# Reading a nanobody interface, one mutation at a time

The starting design is a 118-residue nanobody (VHH) with no reliably predicted position on its target, a bacterial addiction module toxin. All structures and changes in binding here are computed, not measured.

Target sequence: MWEVLESRLCKRQLKRAPKEVVKQYEAWKEVVQASGPRALRLIPGYRDHALKGEWKGARSSYLTKKWRVLYVVEGDRFEVLVLEVNPHDY

Starting nanobody: EVQLVESGGGLVQPGGSLRLSCAASGFDLDDYIMSWVRQAPGKGLEWIGRIFDPDYKNYNPSLKSLVTISRDNSKNTLYLQMNSLRAEDTATYYCARSEGFDAPMDYWGQGTTVTVSS

Residues are numbered sequentially along each chain, not by an antibody convention. Each step makes one mutation in the parent, meaning the best design so far, within the binding loops CDR1, CDR2 and CDR3.

## 1. D to L at position 102

D to L at position 102, in CDR3, is probably a neutral change for predicted binding. A negative charge gives way to a hydrophobic side chain, but neither version settles convincingly on the target, so there are no contacts to interpret. The parent stays.

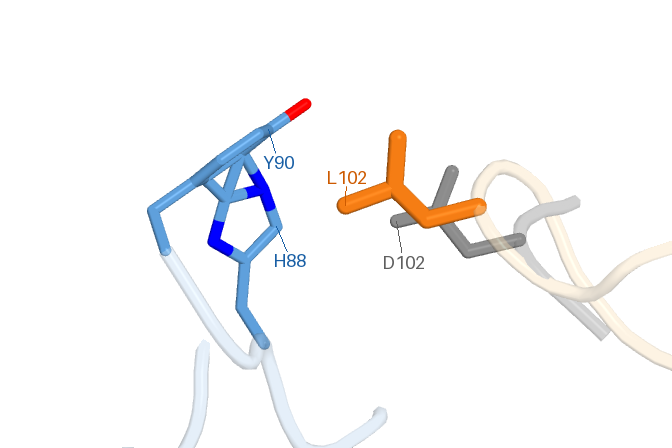
D to L at position 102, with the old side chain gray, the new one orange, and target H88 and Y90 blue. In every panel, a dashed line is a polar contact in that particular model; a bond that most other predictions lack is treated as absent in the text.

## 2. F to R at position 52

Against the parent, F to R at position 52 is predicted to be worse. This puts a long, charged side chain in place of an aromatic ring in CDR2. With both placements uncertain, the structural cause is unknown. F52 remains.

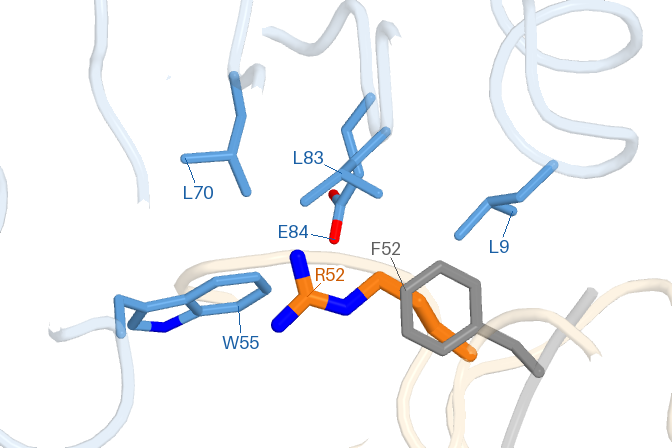
F to R at position 52, with target L9, W55, L70, L83 and E84.

## 3. R to M at position 50

Predicted binding after R to M at position 50 is on par with the parent's. The methionine, in CDR2, rests against target W55, whereas the parent has no dependable placement. That contact brings no clear advantage, and R50 is kept.

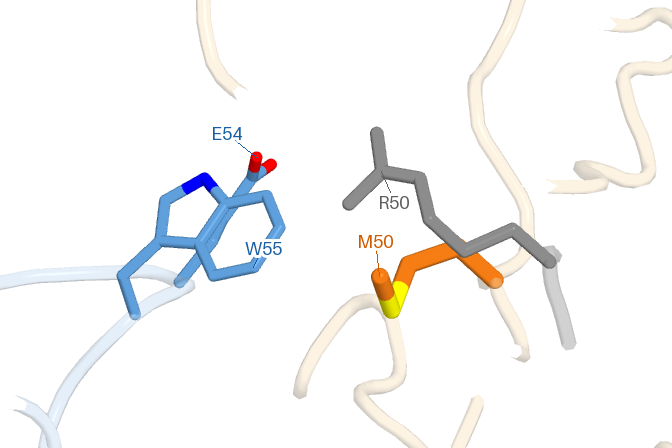
R to M at position 50, with target E54 and W55.

## 4. E to P at position 99

E to P at position 99 leaves predicted binding essentially unaltered. Proline removes a charge and restricts the CDR3 backbone, but how the nanobody sits is unresolved with either residue. The mutation is dropped.

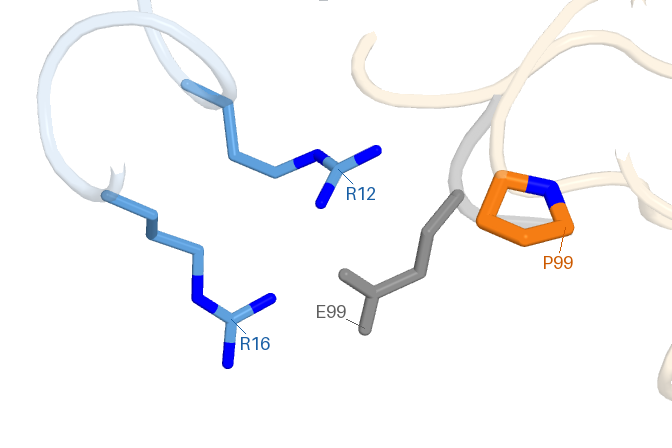
E to P at position 99, with target R12 and R16.

## 5. D to R at position 55

D to R at position 55 gives what is predicted to be a better binder. The nanobody now has a credible placement, with R55 of CDR2 lying against target L81. Arginine's long hydrocarbon stem may suit a leucine neighbour better than a short acid does, though the charge reversal could also matter. This variant becomes the parent.

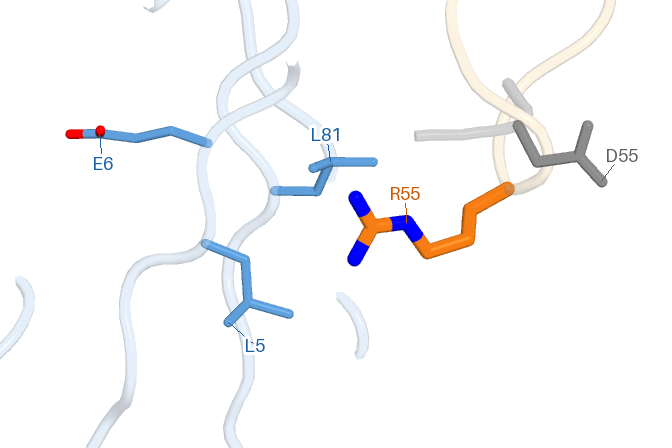
D to R at position 55, with the old binder laid onto the new pose beside target L5, E6 and L81.

## 6. F to Y at position 101

Compared with the parent, F to Y at position 101 is computed to be equivalent. Either CDR3 ring contacts target W55, L70, E84 and H88, and a backbone hydrogen bond to E84 persists. Tyrosine adds a hydrogen bond to target H88 but loses contact with target L51, so gain and loss may cancel. F101 stays.

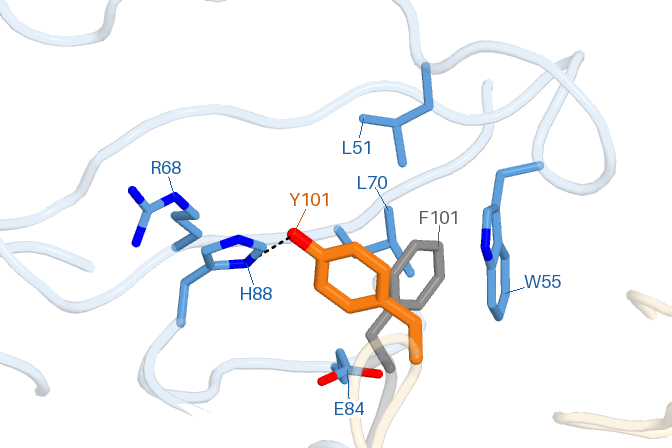
F to Y at position 101, with target L51, W55, L70, E84 and H88.

## 7. R to F at position 50

Modelled binding after R to F at position 50 roughly matches the parent's. Phenylalanine keeps the contact with target W55 but gives up arginine's salt bridge to target E54.

Elsewhere, binder F52 gains packing against target S7 and L9, and binder Y56 against target W55. Binder D31 and Y32 lose their packing against target R12, and binder I33 against target L9. The interface seems to redistribute its contacts without net benefit, and R50 is retained.

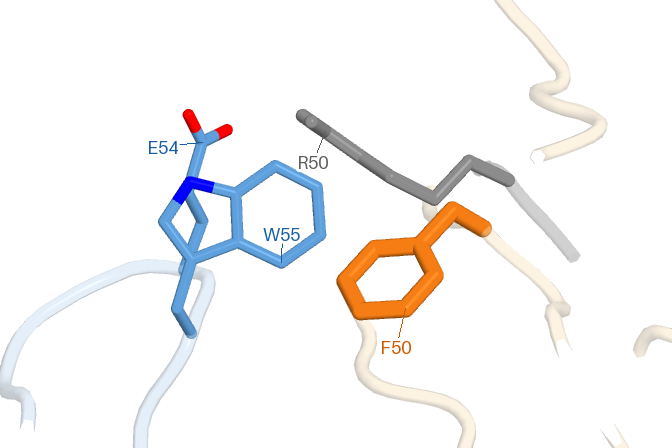
R to F at position 50, with target E54 and W55.

## 8. D to E at position 31

What D to E at position 31 produces is far tighter predicted binding. Both acids form a salt bridge with target R8, lie against target R12 and make a backbone hydrogen bond to it. Glutamate also packs along R8, and binder Y56 picks up target A58.

The extra methylene plausibly lets this CDR1 residue add packing while keeping its charge pairing, although the contact changes look modest for so large an effect. E31 is carried forward.

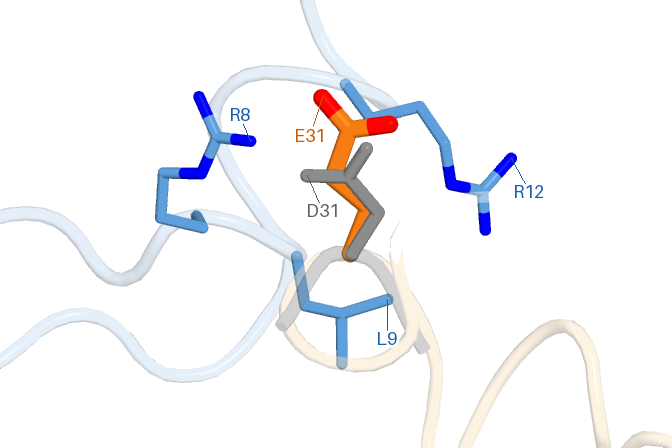
D to E at position 31, with target R8, L9 and R12.

## 9. R to H at position 55

R to H at position 55 is expected to make a worse binder. Arginine lies against target L81, while histidine only grazes it. Since aspartate also fares worse than arginine here, a reasonable inference is that the position rewards reach, perhaps along with positive charge. R55 stays.

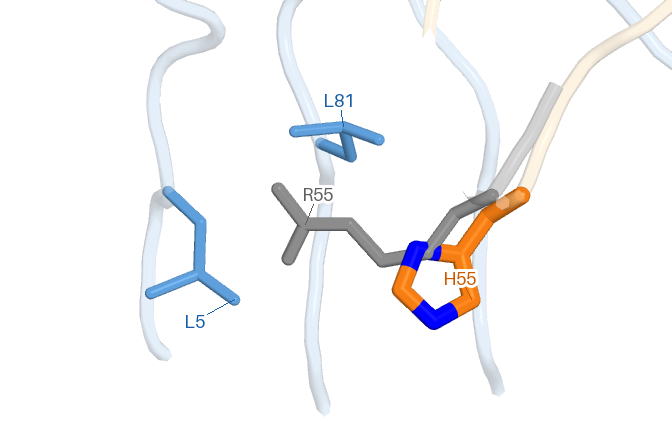
R to H at position 55, with target L5 and L81.

## 10. E to Q at position 99

Set against the parent, E to Q at position 99 is predicted to be equivalent. Backbone hydrogen bonds to target R12 and Q13 survive. Salt bridges to target R12 and R16 give way to a hydrogen bond to R12, and binder D102 stops packing against target H88. The charge at position 99 appears dispensable, but the parent keeps E99.

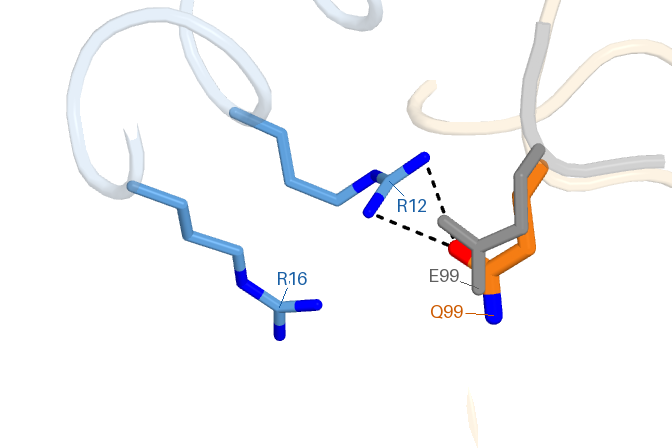
E to Q at position 99, with target R12 and R16.

## 11. Y to F at position 32

Computed binding after Y to F at position 32 is level with the parent's. Both rings lean on target R12 from CDR1, which suggests that the tyrosine hydroxyl adds little. The parent is unchanged.

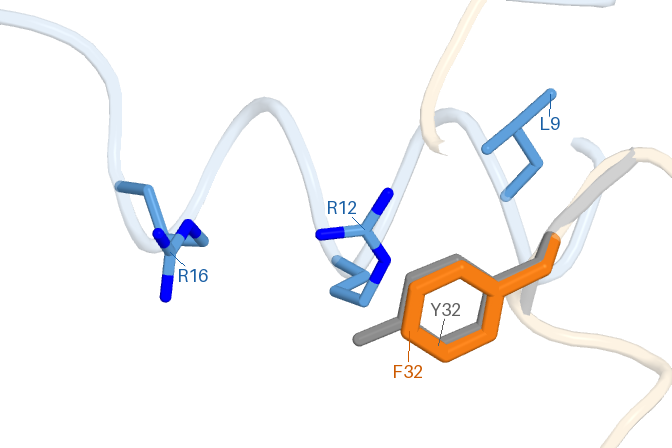
Y to F at position 32, with target L9, R12 and R16.

## 12. F to V at position 52

F to V at position 52 yields much tighter predicted binding. Phenylalanine contacts target W55, L70 and L83, whereas valine keeps only L83. Binder D53 now meets target S7, and binder F101 reaches target L83. Packing is lost between binder W47 and target E54, and between binder D102 and target H88.

A residue can touch less of the target and still improve a design. Compact valine may let its neighbours settle more closely, a reading consistent with bulky arginine faring poorly in step 2. V52 joins the parent.

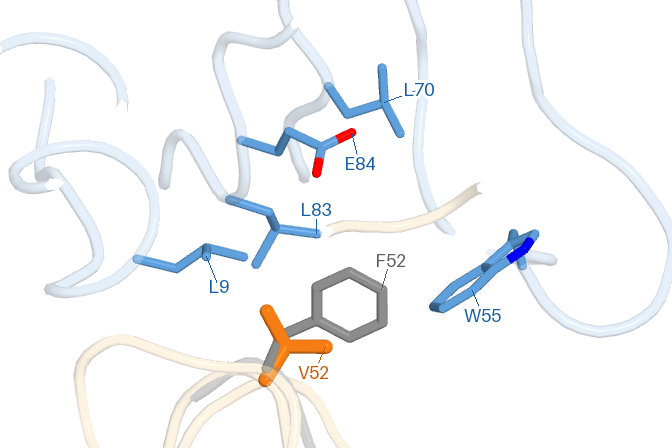
F to V at position 52, with target L9, W55, L70, L83 and E84.

## 13. Y to L at position 56

Y to L at position 56 is predicted to give a far worse binder. This CDR2 tyrosine hydrogen bonds to the backbone of target W55 and K56 and nestles among target W55, A58, V72 and L83. Leucine retains only L83, and binder D53 loses target S7. Hydrophobic character alone seems insufficient where a broad ring and a polar tip both find partners. Y56 is kept.

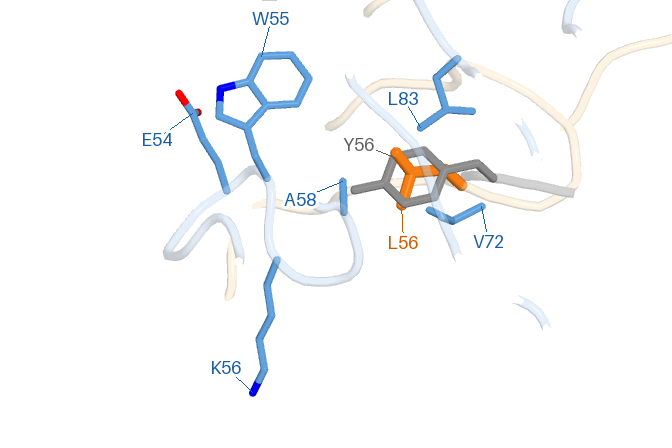
Y to L at position 56, with target W55, K56, A58, V72 and L83.

## 14. D to N at position 102

Relative to the parent, D to N at position 102 is modelled as about equal. Aspartate's salt bridge to target R68 and hydrogen bond to target H88 disappear, while binder N102 and A103 both come to rest on target Y90. The new packing may offset the lost polar contacts. D102 remains.

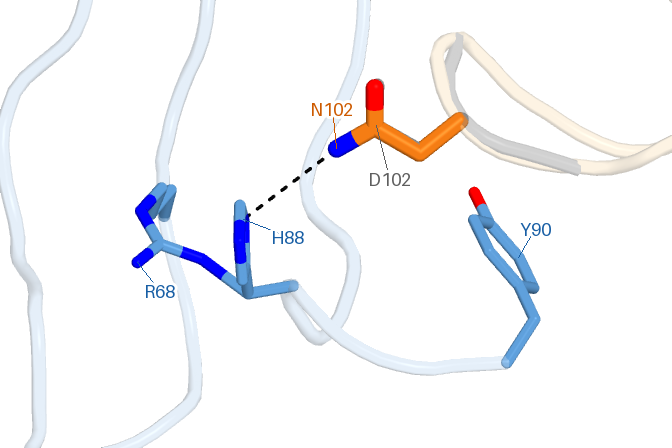
D to N at position 102, with target R68, H88 and Y90.

## 15. D to P at position 53

Predicted binding after D to P at position 53 is far worse than the parent's. Aspartate contacts target S7 and L81, but proline meets target L9 instead, leaving those partners to binder P54. Binder R55 gains a salt bridge to target E74, and binder Y56 loses target A58. Proline's constrained backbone may force CDR2 into a less favourable shape, at a cost the new contacts cannot repay. D53 stays.

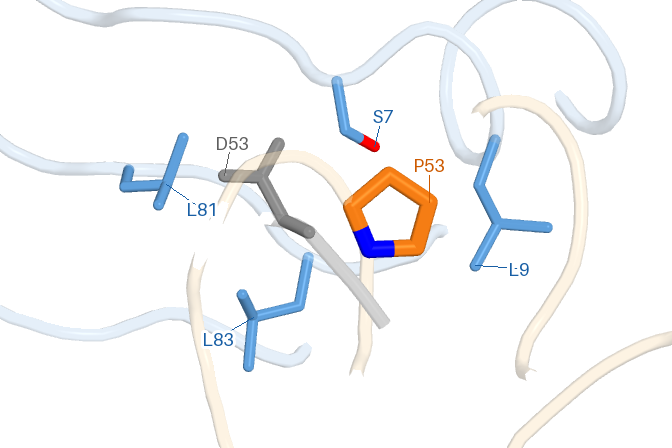
D to P at position 53, with target S7, L9, L81 and L83.

## 16. Y to W at position 32

Y to W at position 32 produces no clear shift in predicted binding. Tryptophan lies against target R12 as tyrosine and phenylalanine do, suggesting that any of these aromatic faces serves. The parent keeps Y32.

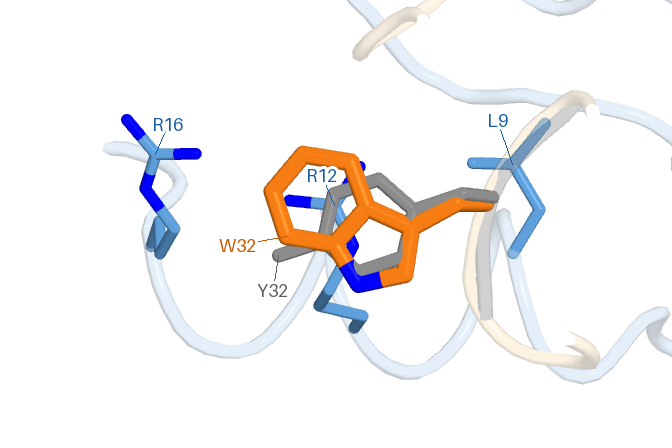
Y to W at position 32, with target L9, R12 and R16.

## The resulting design

The best design carries D to R at position 55, D to E at position 31 and F to V at position 52. It is predicted to bind far better than the start, with a confidently modelled interface.

Final nanobody: EVQLVESGGGLVQPGGSLRLSCAASGFDLDEYIMSWVRQAPGKGLEWIGRIVDPRYKNYNPSLKSLVTISRDNSKNTLYLQMNSLRAEDTATYYCARSEGFDAPMDYWGQGTTVTVSS

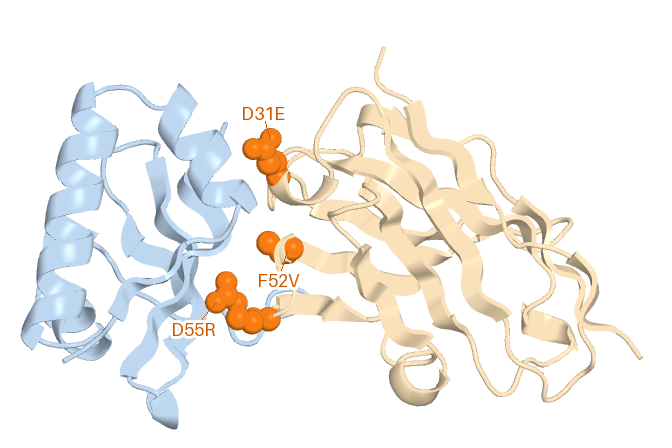
The final complex, with the target pale blue, the binder pale orange and the side chains that differ from the start as orange spheres.

## What this target wants from a binder

At the target's arginine-rich helix, the predictions favor acids supported by packing. Binder D28, D30 and E31 pair with target R8, and glutamate is much preferred to aspartate at position 31. An aromatic ring at binder position 32 covers target R12, binder I33 meets target L9, and binder E99 makes backbone hydrogen bonds to target R12 and Q13.

Across the target's hydrophobic strand surface and nearby W55, they favor a small hydrophobic residue at binder position 52, a long arginine at 55, tyrosine at 56, and phenylalanine or tyrosine at 101. The salt bridges of binder R50, E99 and D102 look individually replaceable.

The predictions argue against bulk at binder position 52, proline at 53, shorter side chains at 55, and giving up the ring and hydroxyl at 56.